# Nanobody variants against a YdhG-like domain-containing protein

Target, a YdhG-like domain-containing protein from Archaea: MAPQQNASPEMVDDYLARVTPRFRTALQQLRRTIKAAAPGAEEIISYKMPAFRDNGMLVYYGAFKDHCSFFIASAKVRRQFSAELKPFETGKGTLRFTPDRPLPSGLVTRIVKARVAENASRRHAK

Starting binder, a nanobody numbered sequentially from its first residue: DVQLVESGGGLVQPGGSLRLSCAASESFFRDSMMAWYRQGPGEQRELVAVITYFGVTKYADSVKGRFTISRDNAKNMVYLLMSNLRPEDTAVYYCNRLFDDPWGQGTQVTVSS

Backbone model:
Amino acid sequence: MAPQQNASPEMVDDYLARVTPRFRTALQQLRRTIKAAAPGAEEIISYKMPAFRDNGMLVYYGAFKDHCSFFIASAKVRRQFSAELKPFETGKGTLRFTPDRPLPSGLVTRIVKARVAENASRRHAK
Amino acid sequence: DVQLVESGGGLVQPGGSLRLSCAASESFFRDSMMAWYRQGPGEQRELVAVITYFGVTKYADSVKGRFTISRDNAKNMVYLLMSNLRPEDTAVYYCNRLFDDPWGQGTQVTVSS
């Protein structure tokens, strides 16, 4: 039996359990895509929403009243993918999605990998 | 077309207080995590405080207990109340969405003995 990890993945599980079932399914799929793209990343709760961290913050995600949101912890990475993100943007930089119009998994994967690489390179420039 | 405007900076003595304001367009402000950043002389820009749309806040350790971020969603305003100011708080302060580039020139805060 693997040792039970303390806190952060369990806290994300607790968050998702309180989300409506329709949004929960979409967020669980997003979570799986991010984890696959960054298997060494730590799951935490930050600003009362799920987030991933790997040598710094990667992304945040969560449920709101009428939609889900995805936050990229890098303006540079967001700009790199701005054309593909445009259908999901509201007010220049807030990314919204719903179960009916999810973020494409390939796009999420590329964004997460780009942010992981950015964080790794910034560690040396400290 | 202006997305946000910072104001309220100035010269203040150590131990003094200032309230910074950030006026943003409604579309810029919606669903946002808003933040104050600062950049001191010769320093890199640092995150000072964050407030989410629902009012969840977080502060840099250097300002906890002295600074308070707040937002007024009806007026699309974000504020930073700075108390017990120290010379090391001297910086240009910028308001923006968390993890976005600064939009304006910021507002200068100078704390001098």

Structures and outcomes alike are computed here: a prediction, not a laboratory measurement, decides how each variant fares.

## 1. R97W

Q: The starting design serves as the first reference, meaning the best design so far. Residue 97 of the binder lies in CDR3. Is the R97W variant a weaker or stronger partner for the target?

A: Stronger, it appears, and by a large predicted margin. W97 is carried forward into the reference. In the starting design, the side chain of R97 hydrogen-bonds to the backbone of target residues G91 and K92 and lies against K92. W97 gives up those hydrogen bonds but keeps the contact with K92, while the modelled pose shifts. A likely reason is charge: arginine and K92 are both positive, whereas tryptophan offers the lysine a broad aromatic surface without repelling it.

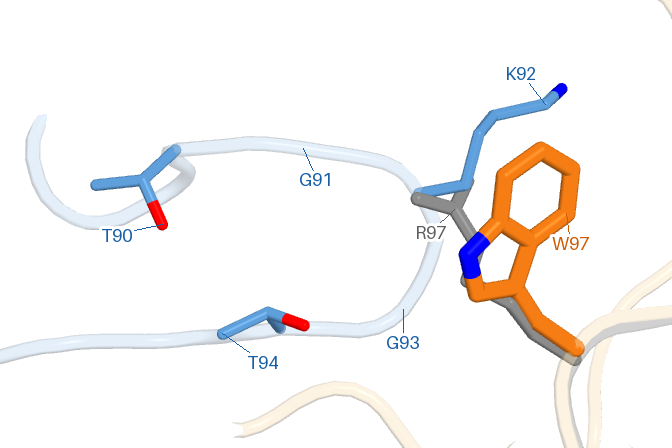
Close-up of R97W, with the old side chain in gray, the new one in orange and target residues T90, G91, K92, G93 and T94 in blue. These views use one predicted model apiece and draw its polar contacts as dashes; the discussion ignores those that don't recur across predictions.

## 2. D31N

Q: Binder residue D31 is in CDR1. How does D31N alter the way the binder recognises the target?

A: Recognition worsens, and the predicted loss is large. The reference keeps D31. There, the aspartate forms a salt bridge with target R96, hydrogen-bonds to H67 and S69, and touches F64. With N31 the model no longer settles on a trustworthy pose, so no new contacts can be read. Asparagine is nearly the same size as aspartate but carries no charge, so the missing partner for R96 is the probable cause.

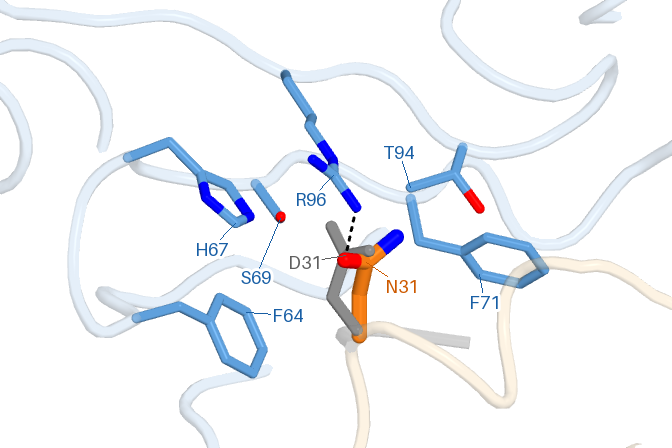
Close-up of D31N, with target residues F64, H67, S69, F71, T94 and R96.

## 3. V50L/W97Q

Q: This variant joins a change in CDR2, V50L, to one in CDR3, W97Q. We would like to know, if possible, whether it should be considered a downgrade from the reference.

A: Yes, a downgrade, and a large one by prediction. The reference keeps V50 and W97. V50 sits against target Y47, and W97 against target K92. The variant yields no dependable pose, so what L50 and Q97 do is unknown. Glutamine lacks the aromatic surface that tryptophan lays on K92, which may matter, but the two changes arrive together and this result cannot divide the blame between them.

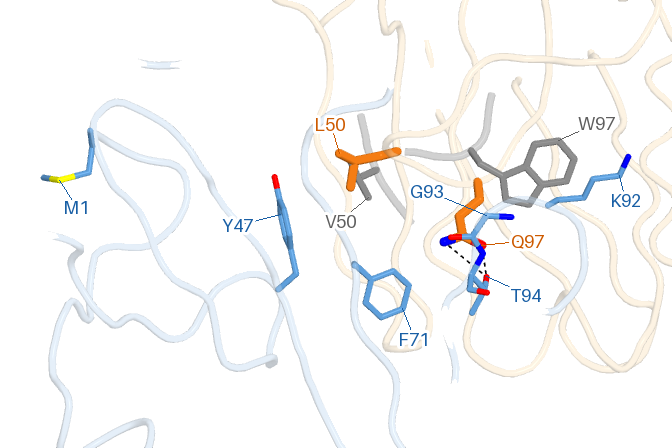
Close-up of V50L and W97Q, with target residues M1, Y47, F71, K92, G93 and T94.

## 4. Y53H/K58E

Q: Both changes fall in CDR2 of the binder. Is the Y53H/K58E variant a weaker or stronger partner for the target?

A: Stronger, it appears; the predicted gain is plain. H53 and E58 both enter the reference. Y53 has no steady contact with the target, and H53 makes only a slight one, with S69 and T94. K58 rests on target Y47; E58 does too, and also reaches M1. Elsewhere, binder E26 now forms a salt bridge with K92, and the side chain of S32 hydrogen-bonds to the backbone of K92. The target's surface is rich in lysine and arginine, so trading a positive side chain for a negative one plausibly helps, though the pair is not tested separately.

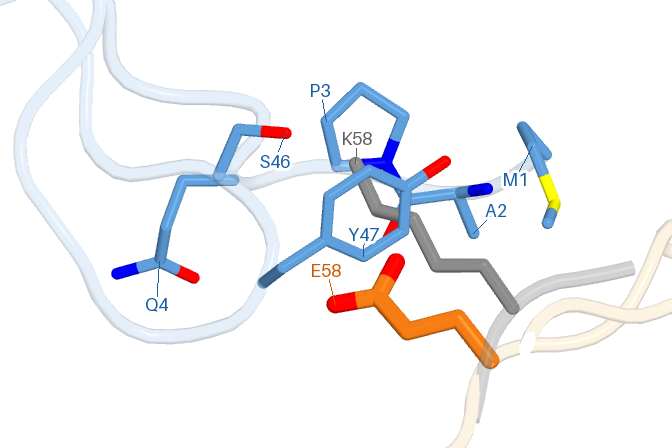
Close-up of K58E, with target residues M1, A2, P3, Q4, S46 and Y47.

## 5. L98R

Q: Binder residue L98 lies in CDR3. How does L98R alter the way the binder recognises the target?

A: Recognition worsens, with a large predicted loss, and the reference keeps L98. The leucine is a greasy side chain resting on the ring of target Y47. Once arginine replaces it, the pose is too uncertain to interpret. The likely trouble is that a long, charged side chain takes the place of a compact hydrophobic one.

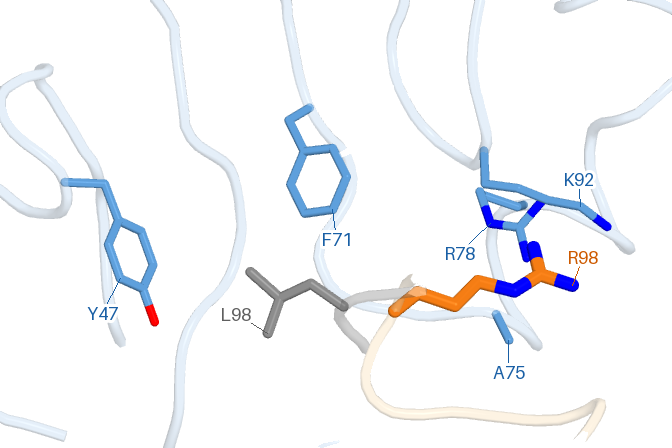
Close-up of L98R, the variant laid onto the earlier design's pose, with target residues Y47, F71, A75, R78 and K92.

## 6. S32T/F99V

Q: Here a CDR1 change, S32T, accompanies a CDR3 change, F99V. We would like to know, if possible, whether the variant should be considered a downgrade from the reference.

A: Yes, a downgrade, again large by prediction. S32 and F99 stay in the reference. The side chain of S32 hydrogen-bonds to the backbone of target K92. F99 nestles among M57, Y60, F71 and A73, and its backbone pairs with that of A75. The variant has no reliable pose. Valine is smaller than phenylalanine and has no ring, so it would probably fill that hydrophobic patch poorly; still, the share owed to S32T remains unknown.

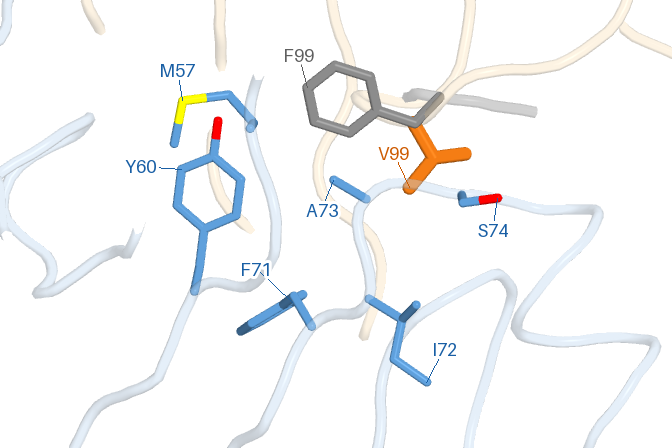
Close-up of F99V, with target residues M57, Y60, F71, I72, A73 and S74.

## 7. H53I

Q: The histidine at position 53, in CDR2, is now replaced by isoleucine. Is the H53I variant a weaker or stronger partner for the target?

A: Weaker, it appears, by a plain predicted margin, so H53 stays. The histidine only grazes target S69 and T94, while I53 settles on F64. Binder M33 also gains a contact with Y47, and E58 loses its contact with M1. On paper the isoleucine touches more hydrophobic surface than the histidine does, so the contacts do not explain the decline.

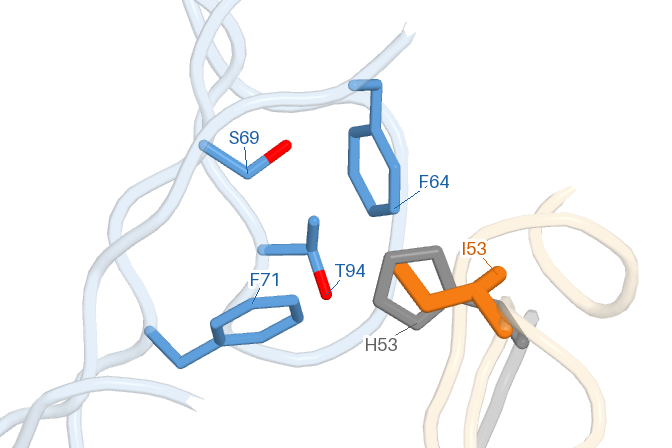
Close-up of H53I, with target residues F64, S69, F71 and T94.

## 8. V50L

Q: The CDR2 change V50L now appears on its own. How does it alter the way the binder recognises the target?

A: Recognition worsens, and the predicted loss is large; the reference keeps V50. The valine touches target M1 and Y47, whereas L50 touches only Y47. The salt bridge between binder E26 and target K92 also disappears, as does the contact between E58 and M1. Leucine is just one carbon larger, so the inference is that this spot is tight. The result shows that V50L is harmful by itself in this reference, which fits the poor showing of V50L/W97Q without clearing W97Q.

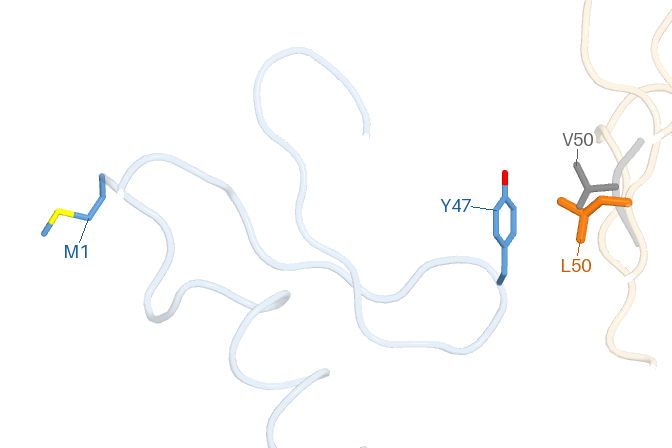
Close-up of V50L, with target residues M1 and Y47.

## 9. F28I

Q: Binder residue F28 is in CDR1. We would like to know, if possible, whether the F28I variant should be considered a downgrade from the reference.

A: Yes, a downgrade, plain rather than large by prediction. F28 remains. Its ring lies over target residues E89, T90 and G91, while I28 finds no steady contact at all. The salt bridge from E26 to K92 is lost too, along with the contacts that V50 and E58 make with M1. Isoleucine is smaller and lacks the flat ring, which probably leaves this target loop less well covered.

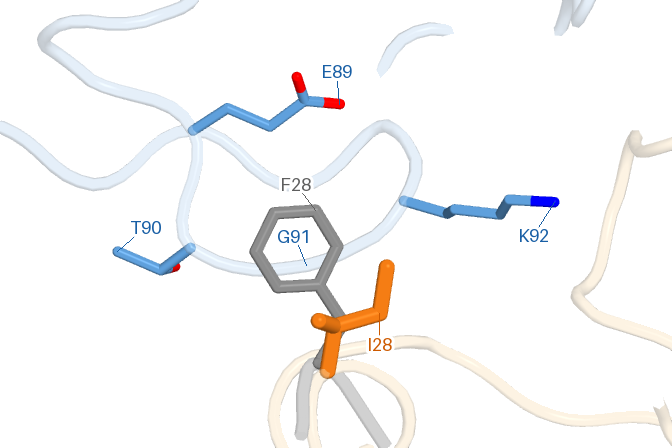
Close-up of F28I, with target residues E89, T90, G91 and K92.

## 10. W97R

Q: This change puts the starting design's arginine back at position 97 in CDR3, now among the other carried changes. Is the W97R variant a weaker or stronger partner for the target?

A: Weaker, it appears, by a large predicted margin, and W97 stays. W97 lies on target K92. R97 still touches K92 and adds a side-chain hydrogen bond to its backbone, but it also brings a positive charge close to target R78. E58 gains a hydrogen bond to the backbone of Y47, yet E26 loses its salt bridge with K92, and F28 loses T90 and G91. Repulsion among positive charges is the likely reason, in keeping with the gain from R97W.

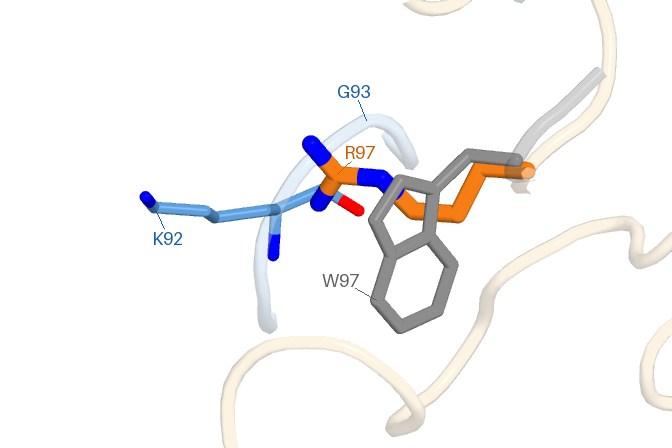
Close-up of W97R, with target residues K92 and G93.

## 11. D101S

Q: Binder residue D101, in CDR3, forms a salt bridge with target R79. How does D101S alter the way the binder recognises the target?

A: Recognition is essentially unchanged by prediction, and the reference keeps D101. S101 has only a faint contact with A75 and R79. The E26 salt bridge with K92 goes as well, as do the contacts of V50 and E58 with M1, while the backbone of L98 gains a hydrogen bond to R78. The salt bridge with R79 therefore seems to add little on balance, perhaps because it is offset elsewhere.

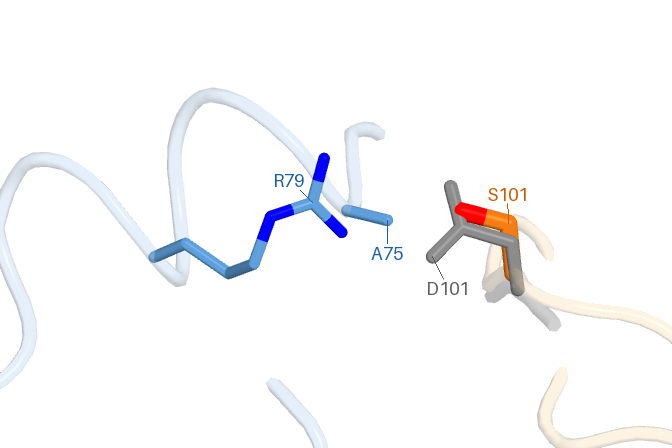
Close-up of D101S, with target residues A75 and R79.

## 12. M33V

Q: Binder residue M33 is in CDR1. We would like to know, if possible, whether the M33V variant should be considered a downgrade from the reference.

A: Yes, a downgrade, of plain size by prediction; M33 stays. The methionine reaches both M49 and F71 of the target, but V33 reaches only F71. Binder residues L47, V50 and E58 also lose their contacts with target M1. Valine is shorter than methionine, so it probably leaves part of this hydrophobic surface uncovered.

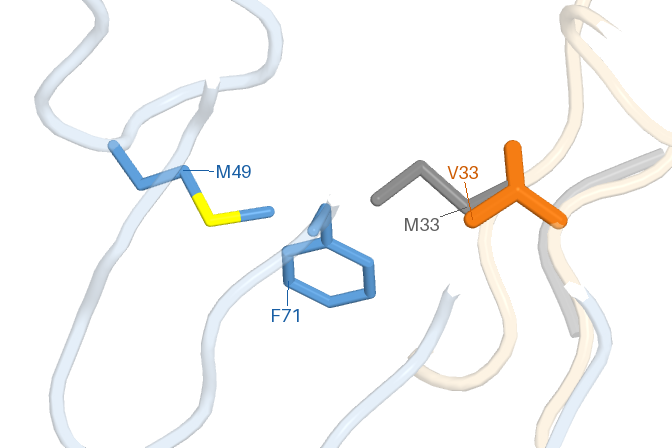
Close-up of M33V, with target residues M49 and F71.

## 13. F28I/D101E

Q: The CDR1 change F28I returns, this time with D101E in CDR3. Is this variant a weaker or stronger partner for the target?

A: Weaker, it appears, by a plain predicted margin. F28 and D101 stay. I28 only brushes T90 and G91, where F28 covers E89 as well. E101 keeps the negative charge but, being longer, loses the salt bridge with R79 and retains just a slight contact with it and A75. E26 again loses K92, and V50 loses M1. F28I is also unfavorable alone, so it may account for the decline; the effect of D101E is not isolated.

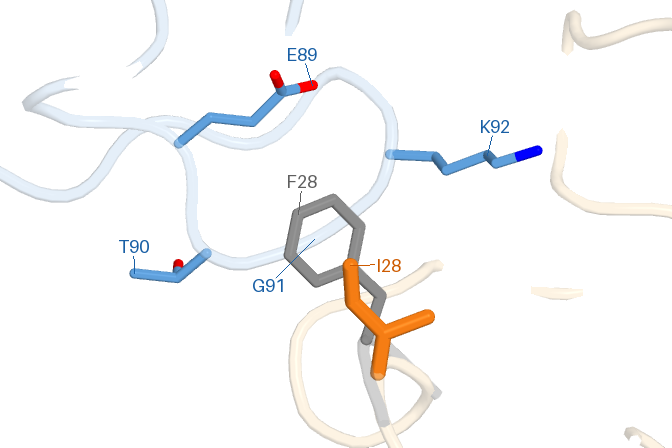
Close-up of F28I, with target residues E89, T90, G91 and K92.

## 14. P102Q

Q: Binder residue P102, near the end of CDR3, has no steady contact with the target. How does P102Q alter the way the binder recognises the target?

A: Recognition improves, by a plain predicted margin, and Q102 joins the reference. Q102 makes only a faint contact with target R79. Next to it, D101 now also touches A75, but F99 loses its backbone pairing with A75, and D100 loses its salt bridge with R78. This tally does not explain the gain.

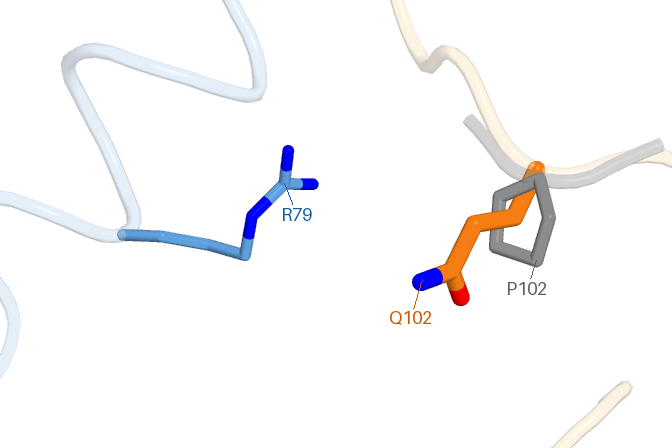
Close-up of P102Q, with target residue R79.

## 15. S32L

Q: Position 32 in CDR1 now changes alone. We would like to know, if possible, whether the S32L variant should be considered a downgrade from the reference.

A: Yes, a downgrade, and a large one by prediction, so S32 stays. Its side chain hydrogen-bonds to the backbone of target K92. L32 cannot do that and instead lies against G91 and K92. H53 gains a contact with F64, and D100 regains its salt bridge with R78, but neither is enough. Swapping a small polar group for a bulky greasy one is the probable fault.

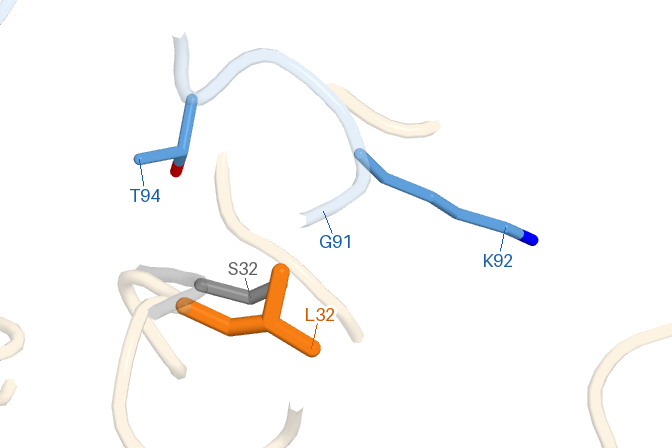
Close-up of S32L, with target residues G91, K92 and T94.

## 16. T52Q

Q: Binder residue T52, in CDR2, rests on target Y47. Is the T52Q variant a weaker or stronger partner for the target?

A: Weaker, it appears, to a plain degree by prediction, and T52 stays. Q52 swaps the contact with Y47 for a side-chain hydrogen bond to that residue's backbone. M33 gains Y47, and H53 gains F64 and F71, while F99 loses M57. The contacts alone do not account for the result; glutamine's greater length may suit this position less well.

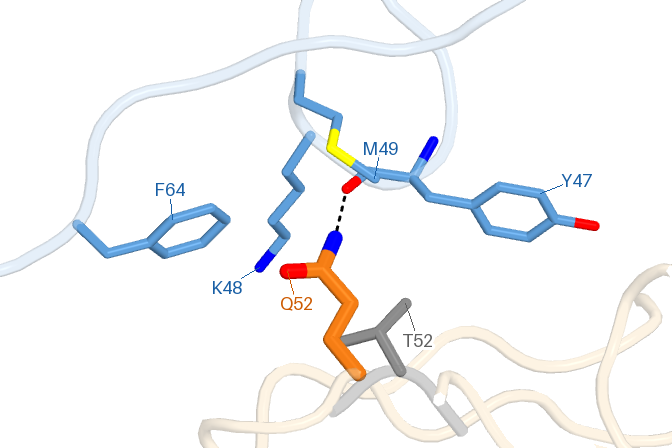
Close-up of T52Q, with target residues Y47, K48, M49 and F64.

## 17. S32E/L98R

Q: S32E in CDR1 is paired with L98R in CDR3. How does this variant alter the way the binder recognises the target?

A: Recognition worsens, by a plain predicted margin, and S32 and L98 stay. E32 hydrogen-bonds to the backbone of K92, G93 and T94 and to the side chain of T94, and it lies against G91 and K92. R98 trades leucine's hydrophobic contact with Y47 for a hydrogen bond. F99 regains its backbone pairing with A75 but loses M57 and F71, and D31 loses T90. L98R also does badly alone in an earlier reference, so it may be the costly half, but this pair does not prove it.

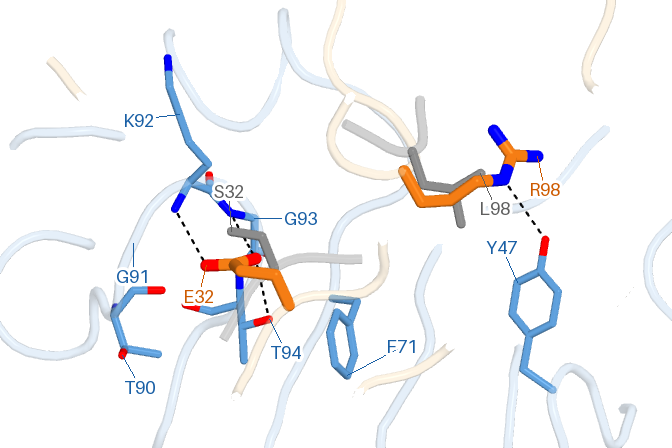
Close-up of S32E and L98R, with target residues Y47, F71, T90, G91, K92, G93 and T94.

## The final design

The overall best is the reference that emerges from P102Q. It carries R97W, Y53H, K58E and P102Q, and is predicted to be far better than the starting design.

Final binder sequence: DVQLVESGGGLVQPGGSLRLSCAASESFFRDSMMAWYRQGPGEQRELVAVITHFGVTEYADSVKGRFTISRDNAKNMVYLLMSNLRPEDTAVYYCNWLFDDQWGQGTQVTVSS

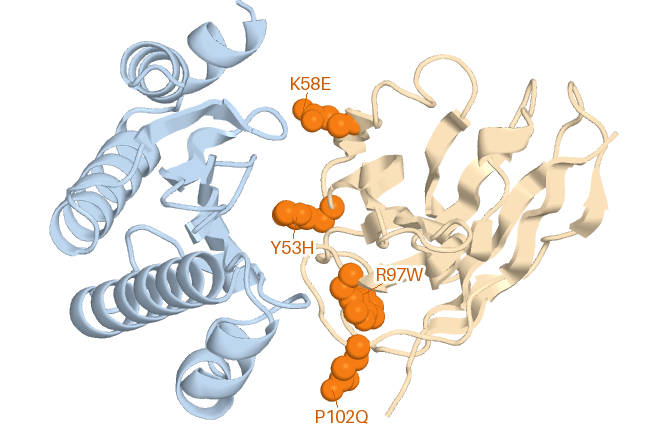
The whole final complex, with the target in pale blue, the binder in pale orange and the side chains that differ from the start shown as orange spheres.

## What this target wants from a binder

The predictions favor a binder that matches two features of the target: a hydrophobic surface around Y47, M49, M57, Y60 and F71, and a basic rim that includes K92, R96, R78 and R79.

For the hydrophobic surface, they favor V50, M33 and L98 as they stand. Leucine at 50, valine at 33 and arginine at 98 all fare worse alone. F99 appears to need its large ring, though F99V is seen only alongside S32T. T52 is preferred to glutamine.

For the basic rim, position 31 wants a negative charge facing R96, and position 97 wants tryptophan rather than arginine. Glutamine at 97 is unproven, since it is tried only with V50L. F28 wants its aromatic ring over the loop at T90 and G91. S32 wants to stay small and polar beside K92; leucine there is strongly disfavored, while threonine and glutamate are tried only in company. D101 is more forgiving, as serine does about as well.

H53 and E58 are favored as a pair, and H53 over isoleucine, while Q102 helps for reasons the contacts do not show. Above all, the predictions advise against adding positive charge near the basic rim, enlarging V50, or trimming the side chains that cover the hydrophobic surface.